The target is the tRNA uridine 5-carboxymethylaminomethyl modification enzyme GidA, from bacteria, and the chain used here may be only one domain of it. GidA helps modify the wobble uridine of certain tRNAs.

Target: MVENQIKYEGYIKRQLEEIEKYRRNEDTALPSDMDYDSIKALSSEVIQKLSDHRPETIGQASRLQGVTPASISILLVYLKTYKR

The site considered here is mostly helical. One stretch carries Lys21, Arg24 and Asn25, and another runs from Ile74 through Val77, Tyr78, Lys80, Thr81 and Tyr82 to Lys83, with Arg84 just beyond it. A loop adds Asp33, Asp35, Lys40 and Ala41, and Ser38 sits in a short helical part nearby. The surface is therefore strongly basic, with two acidic residues, a small nonpolar patch and two tyrosines. The binder is an antibody Fv, a VH paired with a VL, and each chain is numbered sequentially from its own first residue.

Starting design: VH: QVQLPESGPRLVKPSETLSLTCSVSGESISKKNYRWTWIRQHPGKGLEWIGNIEASGSTNYSPSLKTRLTISIDTSKNQFYLRLNSATAADTAVYYCARRGPLIPPNSSKGSDENVWGQGTTVTVSS VL: DIVMTQSPLSLPVTPGEPASISCRSSQSLVDSDGINFLDWYLQKPGQSPQLLIYLASNRFSGVPDRFSGSGSGTYFTLKISRVEAEDVGVYYCMQQFQSPRTFGQGTKVEIK

Predicted complex (target, then binder):
Amino acid sequence: MVENQIKYEGYIKRQLEEIEKYRRNEDTALPSDMDYDSIKALSSEVIQKLSDHRPETIGQASRLQGVTPASISILLVYLKTYKR
Amino acid sequence: QVQLPESGPRLVKPSETLSLTCSVSGESISKKNYRWTWIRQHPGKGLEWIGNIEASGSTNYSPSLKTRLTISIDTSKNQFYLRLNSATAADTAVYYCARRGPLIPPNSSKGSDENVWGQGTTVTVSS
Amino acid sequence: DIVMTQSPLSLPVTPGEPASISCRSSQSLVDSDGINFLDWYLQKPGQSPQLLIYLASNRFSGVPDRFSGSGSGTYFTLKISRVEAEDVGVYYCMQQFQSPRTFGQGTKVEIK
Repeated sequence: MVENQIKYEGYIKRQLEEIEKYRRNEDTALPSDMDYDSIKALSSEVIQKLSDHRPETIGQASRLQGVTPASISILLVYLKTYKR
Repeated sequence: QVQLPESGPRLVKPSETLSLTCSVSGESISKKNYRWTWIRQHPGKGLEWIGNIEASGSTNYSPSLKTRLTISIDTSKNQFYLRLNSATAADTAVYYCARRGPLIPPNSSKGSDENVWGQGTTVTVSS
Repeated sequence: DIVMTQSPLSLPVTPGEPASISCRSSQSLVDSDGINFLDWYLQKPGQSPQLLIYLASNRFSGVPDRFSGSGSGTYFTLKISRVEAEDVGVYYCMQQFQSPRTFGQGTKVEIK
């Protein structure tokens, strides 16, 4: 009983942290002229989706069918390293 | 394989303009995600970042060199250039061009170099 | 400008032994998301610099796993778990947190 509550509370804490991370990045802008073809870590399917839809933000990109959390992580690292 | 040979005069007289060319092969310089960069290494000293240019023509210059510095790009020749006016002995260095790309998790990057340097060219500023 | 200070500036090593190089920045290099904008380069004798570690702890493509980077904020460390003869050269840290990008003075690693 206590063991299950501790595991459940840890799970809830991690979920809240993930929600806040996504909220923090949801409005992160994607340049309108971004060259997704040059981001070699992305799959061809994801490249095509992003190039066709041209989402304005990371949040919009994350809601496209076939765009995985891994793809979003790649985009976030790309944006932080490229613009600096 | 991407290569970035530097070329230009090895000896420059004081007060004259130091001019170098970086010729990019193995990839188009028109890609928007790269910064085409000049870096120099002074004799017996470390590395100094000079500046960079993007395919759009957008530049970023070291503040200490900005008043004498022009970096330009010619996408039709697949080249970018360094001009440093009013050269002095302090500009004596090995000059490198480099491609700096976004650095992302390496899973597929074994066959991809996102940070590539030329071999360097020595420029001496002397009478 | 952010000043980057390396220690030691000269590091004689015996092959097979570990080596450690530190880099200190005059300002914090970590952003609000915990990303540290610090890279490590190696310049082997007669060669151009090559990237080893980016964003404090990520090994660049083709870099052996005996190289590791750590640290955050203003203090960073590059470690070589077992030095090999091919590891000789000058090691540089570089910050990419803000313009102008600045390098440390270099640490010359050589076989003693």

Both the structures and the effects on binding described here are computed; none has been tested by experiment. The starting design has no modeled placement on the target that can be trusted, so its contacts are unknown. Each candidate is compared with the reference, the best design so far.

The first candidate combines VH isoleucine 104 to methionine, in CDR-H3, with VL arginine 101 to glutamate, in CDR-L3. Together they are predicted to leave the antibody a weaker binder, and the reference stays. The first replacement trades one nonpolar side chain for another, while the second reverses a charge. A basic site might be expected to welcome glutamate, so charge alone does not explain the result, and without a reliable pose the two effects cannot be separated.

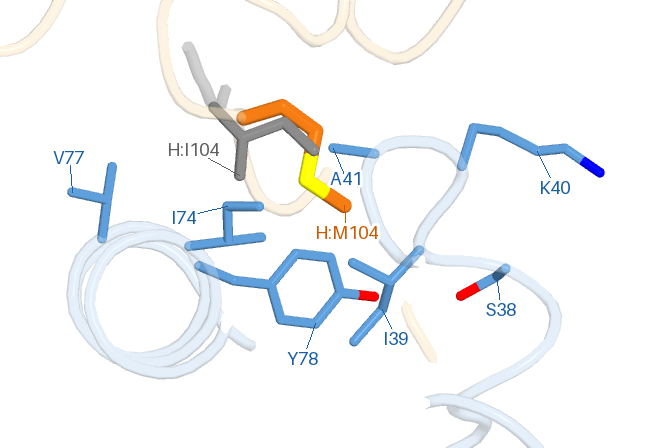
Close-up of VH isoleucine 104 to methionine, with the old side chain gray, the new one orange and target residues, including Ile74, Val77 and Tyr78, blue. Dashes in these pictures mark polar contacts in a single prediction; the text counts only contacts that most of the models share.

Next come VH proline 102 to isoleucine, in CDR-H3, and VL aspartate 33 to asparagine, in CDR-L1. In the presence of both, binding to the target appears diminished in the prediction, and the reference is kept. Isoleucine gives up proline's rigid ring; asparagine is close to aspartate in size but carries no charge. The pose remains uncertain before and after, so neither change can be singled out.

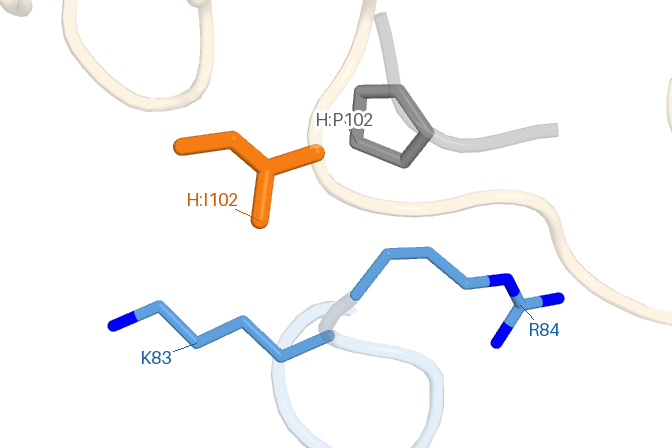
Close-up of VH proline 102 to isoleucine, the old binder laid onto the new pose, with target Lys83 and Arg84.

Another candidate changes VL aspartate 33 to methionine and VL leucine 55, in CDR-L2, to threonine. Here's the takeaway for the pair: binding is predicted to deteriorate, and the reference does not change. Position 33 goes from charged to nonpolar, and position 55 from nonpolar to smaller and more polar. No dependable contacts are available to show which of these matters.

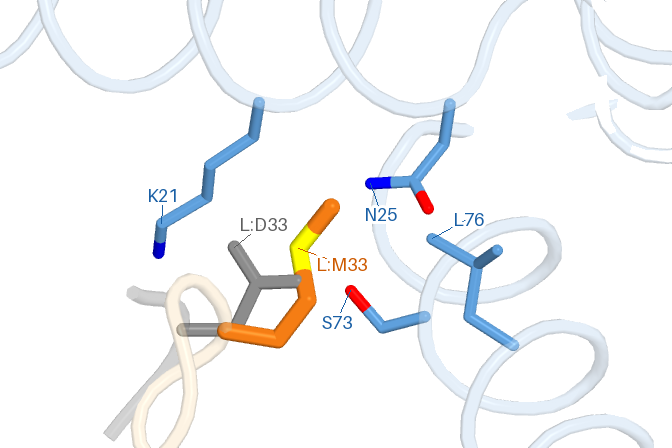
Close-up of VL aspartate 33 to methionine, the old binder laid onto the new pose, with target Lys21, Asn25, Ser73 and Leu76.

VH lysine 110 to tyrosine, in CDR-H3, is predicted to leave the antibody an equally good binder, so the reference stands. An aromatic ring takes the place of a positive charge, a large chemical change with little computed effect. Since neither version has a trustworthy pose, it is unclear whether this side chain meets the target at all.

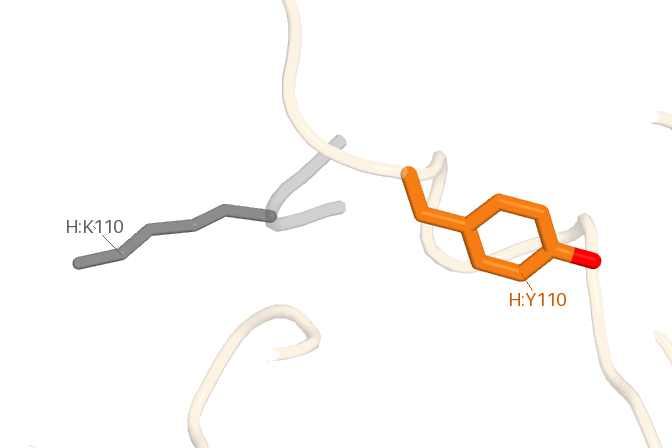
Close-up of VH lysine 110 to tyrosine, the old binder laid onto the new pose, with no target residue close enough to be drawn.

In the presence of VH serine 108 to threonine, also in CDR-H3, predicted binding to the target appears unaffected, and the reference is retained. Threonine keeps the hydroxyl and adds one methyl group, so a small effect is unsurprising. No contact can be assigned to either residue.

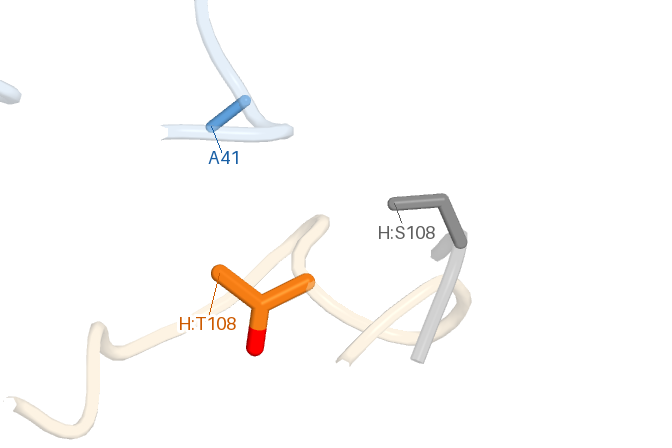
Close-up of VH serine 108 to threonine, the old binder laid onto the new pose, with target Ala41.

VL aspartate 33 returns, this time changed alone to glycine. Here's the takeaway: predicted binding holds steady, and the reference remains in place. The replacement removes the whole side chain, charge included, without a clear penalty. This weakens any claim that losing the charge explains the two earlier declines involving this position, although the pose is still too uncertain to settle the matter.

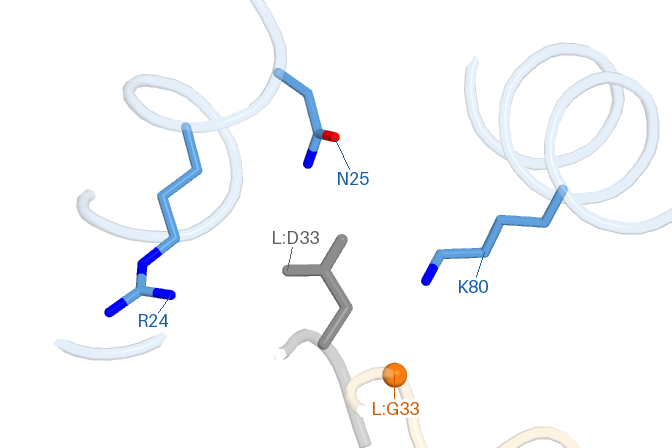
Close-up of VL aspartate 33 to glycine, with target Arg24, Asn25 and Lys80.

VH lysine 32 to asparagine and VH asparagine 33 to serine, neighbors in CDR-H1, are tried together. They are predicted to leave the antibody about as good a binder as before, and the reference carries on unchanged. The pair removes one positive charge and shortens both side chains. With no reliable contacts on either side, opposing effects could be hidden in the result.

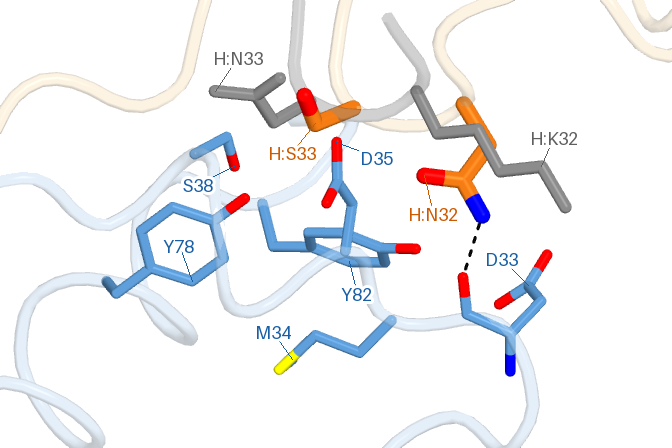
Close-up of VH lysine 32 to asparagine and asparagine 33 to serine, with target residues including Asp33, Asp35, Tyr78 and Tyr82.

The next candidate joins VH isoleucine 104 to threonine, in CDR-H3, with VL serine 32 to alanine, in CDR-L1. In their presence, binding to the target appears enhanced in the prediction, and this candidate becomes the reference. A usable pose now emerges: VH Thr104 rests against target Ile74 and Tyr78, while the backbone of VL Ala32 hydrogen-bonds to target Arg24. Threonine has both a methyl and a hydroxyl group, which may suit this mixed surface, but the credit cannot be divided between the two replacements.

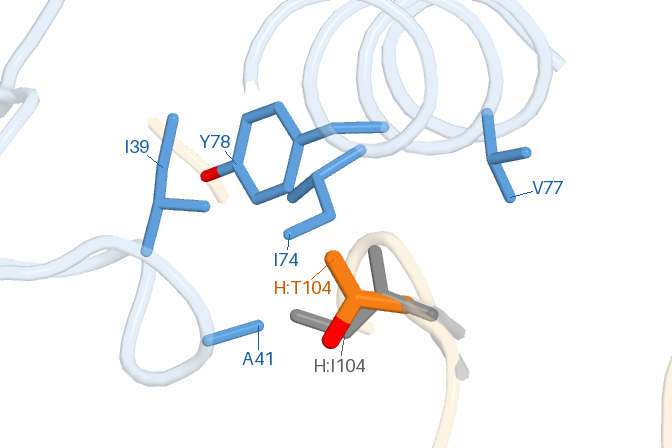
Close-up of VH isoleucine 104 to threonine, with target Ile39, Ala41, Ile74, Val77 and Tyr78.

VL leucine 55 to asparagine alters CDR-L2. Here's the takeaway: binding is predicted to deteriorate sharply, and the reference holds. Leu55 lies against target Thr81, whereas the asparagine version has no dependable pose. A likely reason is that the polar amide is a poor substitute for leucine's nonpolar contact.

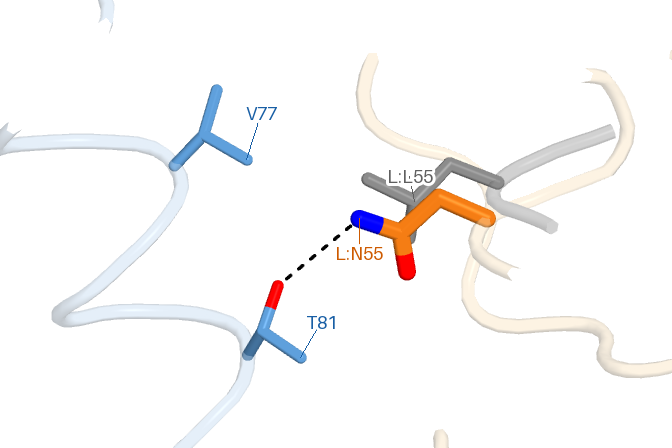
Close-up of VL leucine 55 to asparagine, with target Val77 and Thr81.

VL glutamine 96 to methionine, in CDR-L3, is predicted to leave the antibody a stronger binder, and it is carried forward. Gln96 makes only slight contact with target Arg84; Met96 touches both Thr81 and Arg84, still lightly. The nonpolar side chain may find a little more to rest against here, though such thin contacts explain the gain only in part.

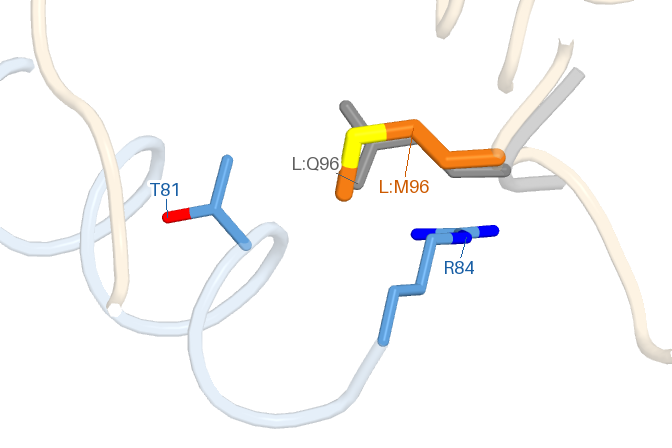
Close-up of VL glutamine 96 to methionine, with target Thr81 and Arg84.

VH asparagine 33 to glutamine, in CDR-H1, is paired with VH lysine 110 to proline, in CDR-H3. In the presence of both, predicted binding to the target appears enhanced, and the pair joins the reference. Gln33 keeps the contact with target Tyr82 but loses asparagine's hydrogen bond to Tyr78. Lys110 had lain against target Lys40, and Pro110 has no steady contact. Removing one of two like charges may help, but the pair leaves that unproven.

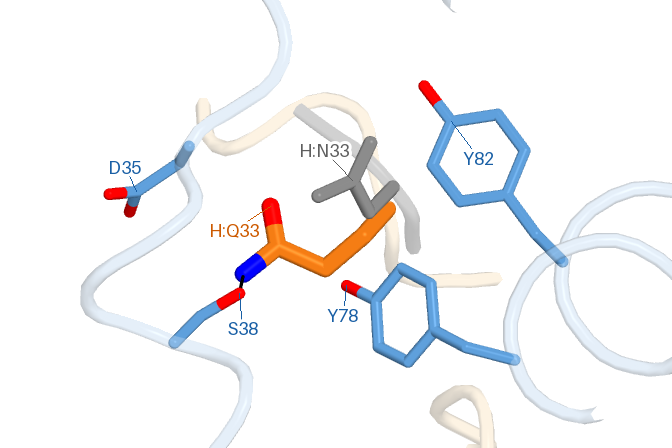
Close-up of VH asparagine 33 to glutamine, with target Asp35, Ser38, Tyr78 and Tyr82.

VH proline 105 to leucine, in CDR-H3, is tried alone. Here's the takeaway: binding is predicted to improve, and leucine enters the reference. Both residues sit against target Val77, a natural nonpolar match. The visible difference is next door, where the VH Thr104 side chain gains a hydrogen bond to the backbone of target Ile74 and contact with Val77. Leucine may therefore help partly by letting its neighbor settle better.

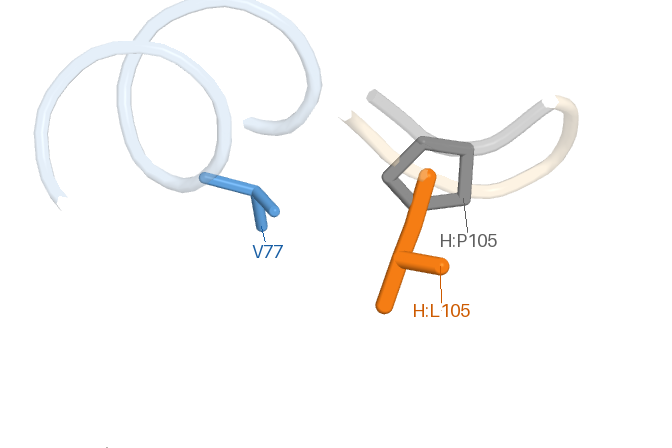
Close-up of VH proline 105 to leucine, with target Val77.

VH threonine 104 to phenylalanine is predicted to leave the antibody a weaker binder, so threonine stays. Phe104 loses the hydrogen bond to target Ile74 and the contacts with Ile74 and Val77, meeting Ile39, Lys40, Ala41 and Tyr78 instead. VH Gln33 also loses its hydrogen bond to target Ser38, and VH Pro102 its contact with Thr81, while VH Leu103 gains one there. The large ring is probably too bulky for threonine's place.

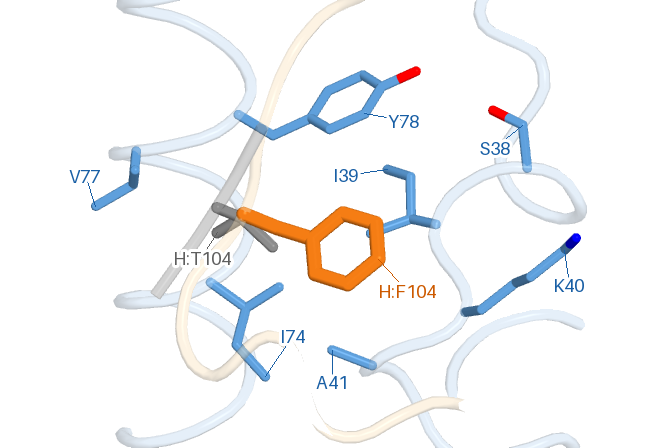
Close-up of VH threonine 104 to phenylalanine, with target residues including Ile39, Lys40, Ile74, Val77 and Tyr78.

VH lysine 32 to methionine, in CDR-H1, is combined with VL phenylalanine 37 to tyrosine, in CDR-L1. In their presence, predicted binding to the target appears diminished, and the reference is unchanged. Lys32 forms a salt bridge with target Asp33, which uncharged methionine cannot do; only light contact with Asp33 and Tyr82 remains. Tyr37 keeps phenylalanine's contacts with target Lys80 and Arg84. The lost salt bridge is the likelier cause, but the pair does not prove it.

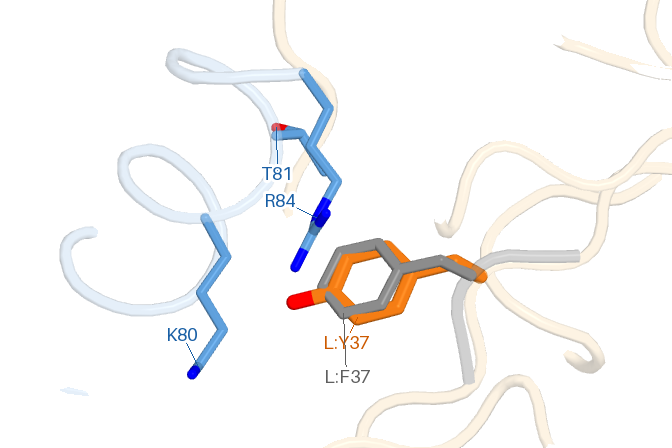
Close-up of VL phenylalanine 37 to tyrosine, with target Lys80, Thr81 and Arg84.

VH proline 102 to asparagine and VH serine 112 to isoleucine both fall in CDR-H3. Here's the takeaway: binding is predicted to deteriorate badly, and the reference stays. Asn102 keeps proline's contacts with target Tyr78, Thr81 and Tyr82 and even adds a hydrogen bond to the backbone of Lys83. Ile112 lies more fully against target Lys40 than serine did. VH Gln33 loses its hydrogen bond to target Ser38, but the contacts do not account for so large a drop.

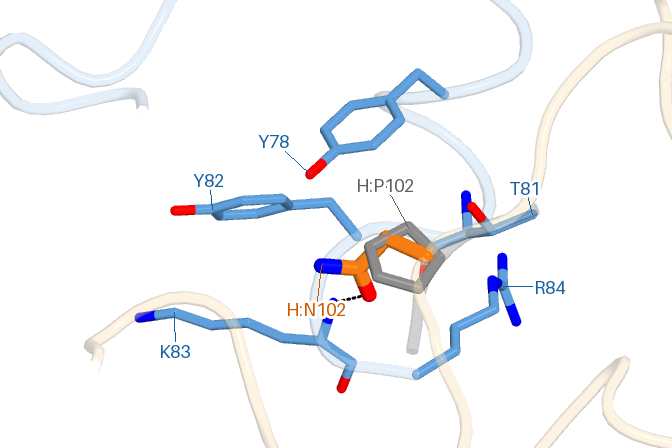
Close-up of VH proline 102 to asparagine, with target Tyr78, Thr81, Tyr82, Lys83 and Arg84.

VH threonine 104 to leucine is predicted to leave the antibody a much weaker binder, and threonine is retained. Leu104 cannot make the side-chain hydrogen bond to the backbone of target Ile74, and it loses contact with Ile74 and Val77. It rests on Ile39, Lys40 and Tyr78 instead. Lacking a polar group seems costly here, even beside nonpolar neighbors.

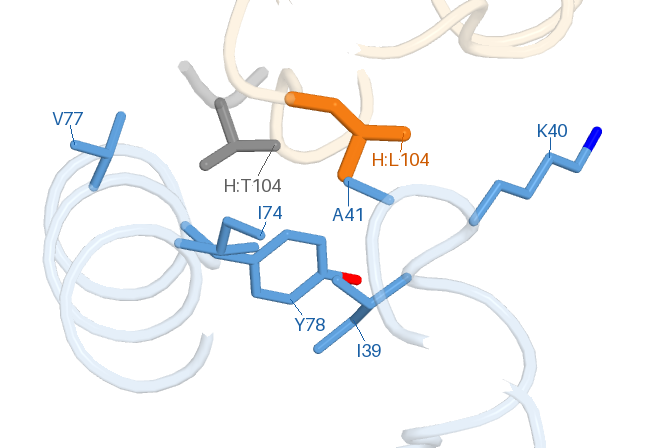
Close-up of VH threonine 104 to leucine, with target Ile39, Lys40, Ala41, Ile74, Val77 and Tyr78.

In the presence of VL isoleucine 35 to methionine, in CDR-L1, binding to the target appears diminished in the prediction, and the reference keeps isoleucine. Met35 retains the contact with target Lys80 and adds Val77. Elsewhere, however, VH Gln33 and Thr104 lose their hydrogen bonds to target Ser38 and Ile74, and VH Pro102 loses contact with Thr81. The longer side chain may disturb the fit around it.

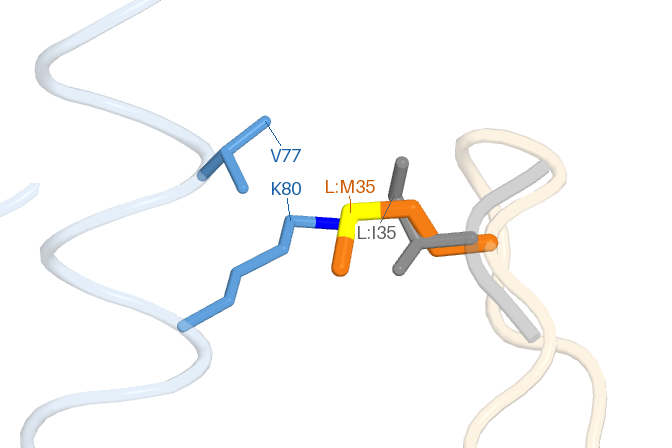
Close-up of VL isoleucine 35 to methionine, with target Val77 and Lys80.

VL leucine 55 to isoleucine keeps CDR-L2 nonpolar. Here's the takeaway: binding is predicted to deteriorate, and leucine remains. Ile55 still meets target Thr81, but VH Gln33 and Thr104 lose their hydrogen bonds to Ser38 and Ile74, and Thr104 also leaves Val77. The branched shape may fit less well than leucine, though the contacts do not show how the change reaches VH.

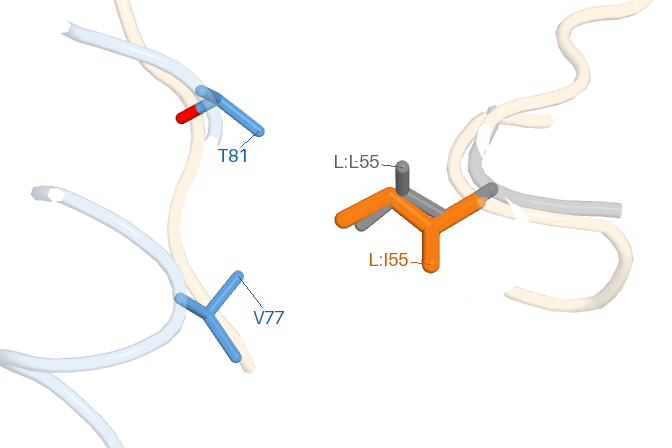
Close-up of VL leucine 55 to isoleucine, with target Val77 and Thr81.

The best design overall is the reference set by VH proline 105 to leucine. It also carries glutamine 33, threonine 104 and proline 110 in VH, and alanine 32 and methionine 96 in VL. It is predicted to bind far better than the starting design, and its modeled interface is a confident one.

Final design: VH: QVQLPESGPRLVKPSETLSLTCSVSGESISKKQYRWTWIRQHPGKGLEWIGNIEASGSTNYSPSLKTRLTISIDTSKNQFYLRLNSATAADTAVYYCARRGPLTLPNSSPGSDENVWGQGTTVTVSS VL: DIVMTQSPLSLPVTPGEPASISCRSSQSLVDADGINFLDWYLQKPGQSPQLLIYLASNRFSGVPDRFSGSGSGTYFTLKISRVEAEDVGVYYCMQMFQSPRTFGQGTKVEIK

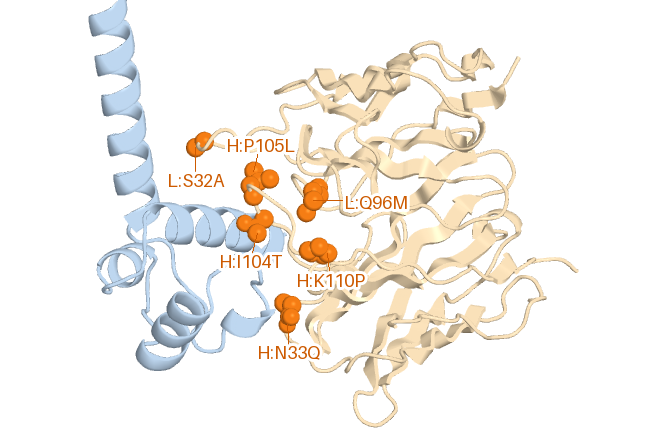
The whole final complex, with the target pale blue, the binder pale orange and the side chains that differ from the start shown as orange spheres.

The predictions favor a binder that matches this site's mixed character. At the center, VH position 104 wants a small side chain with a hydroxyl group: threonine reaches the backbone of target Ile74, while phenylalanine and leucine both lose that bond and score worse in the models. Beside it, VH position 105 favors leucine against target Val77.

Charge matters around the edges. VH Lys32 pairs with target Asp33, and VL Asp31 and Asp33 pair with target Lys80, the latter also with Arg24. These are sensible charges to keep, although glycine at VL position 33 looked neutral before a reliable pose existed, and methionine at VH position 32 was tested only in a pair. A lysine at VH position 110, facing target Lys40, looks worth avoiding, with the same reservation.

On the VL side, position 55 wants leucine specifically, since asparagine is much worse and isoleucine also loses ground. Position 35 favors isoleucine over methionine, and position 96 favors methionine over glutamine. VH Pro102 is best left alone: both candidates that change it are predicted to be weaker, though each carries a second replacement. The broader caution is that added contacts do not guarantee a gain; several candidates keep or extend their local contacts and still fall behind.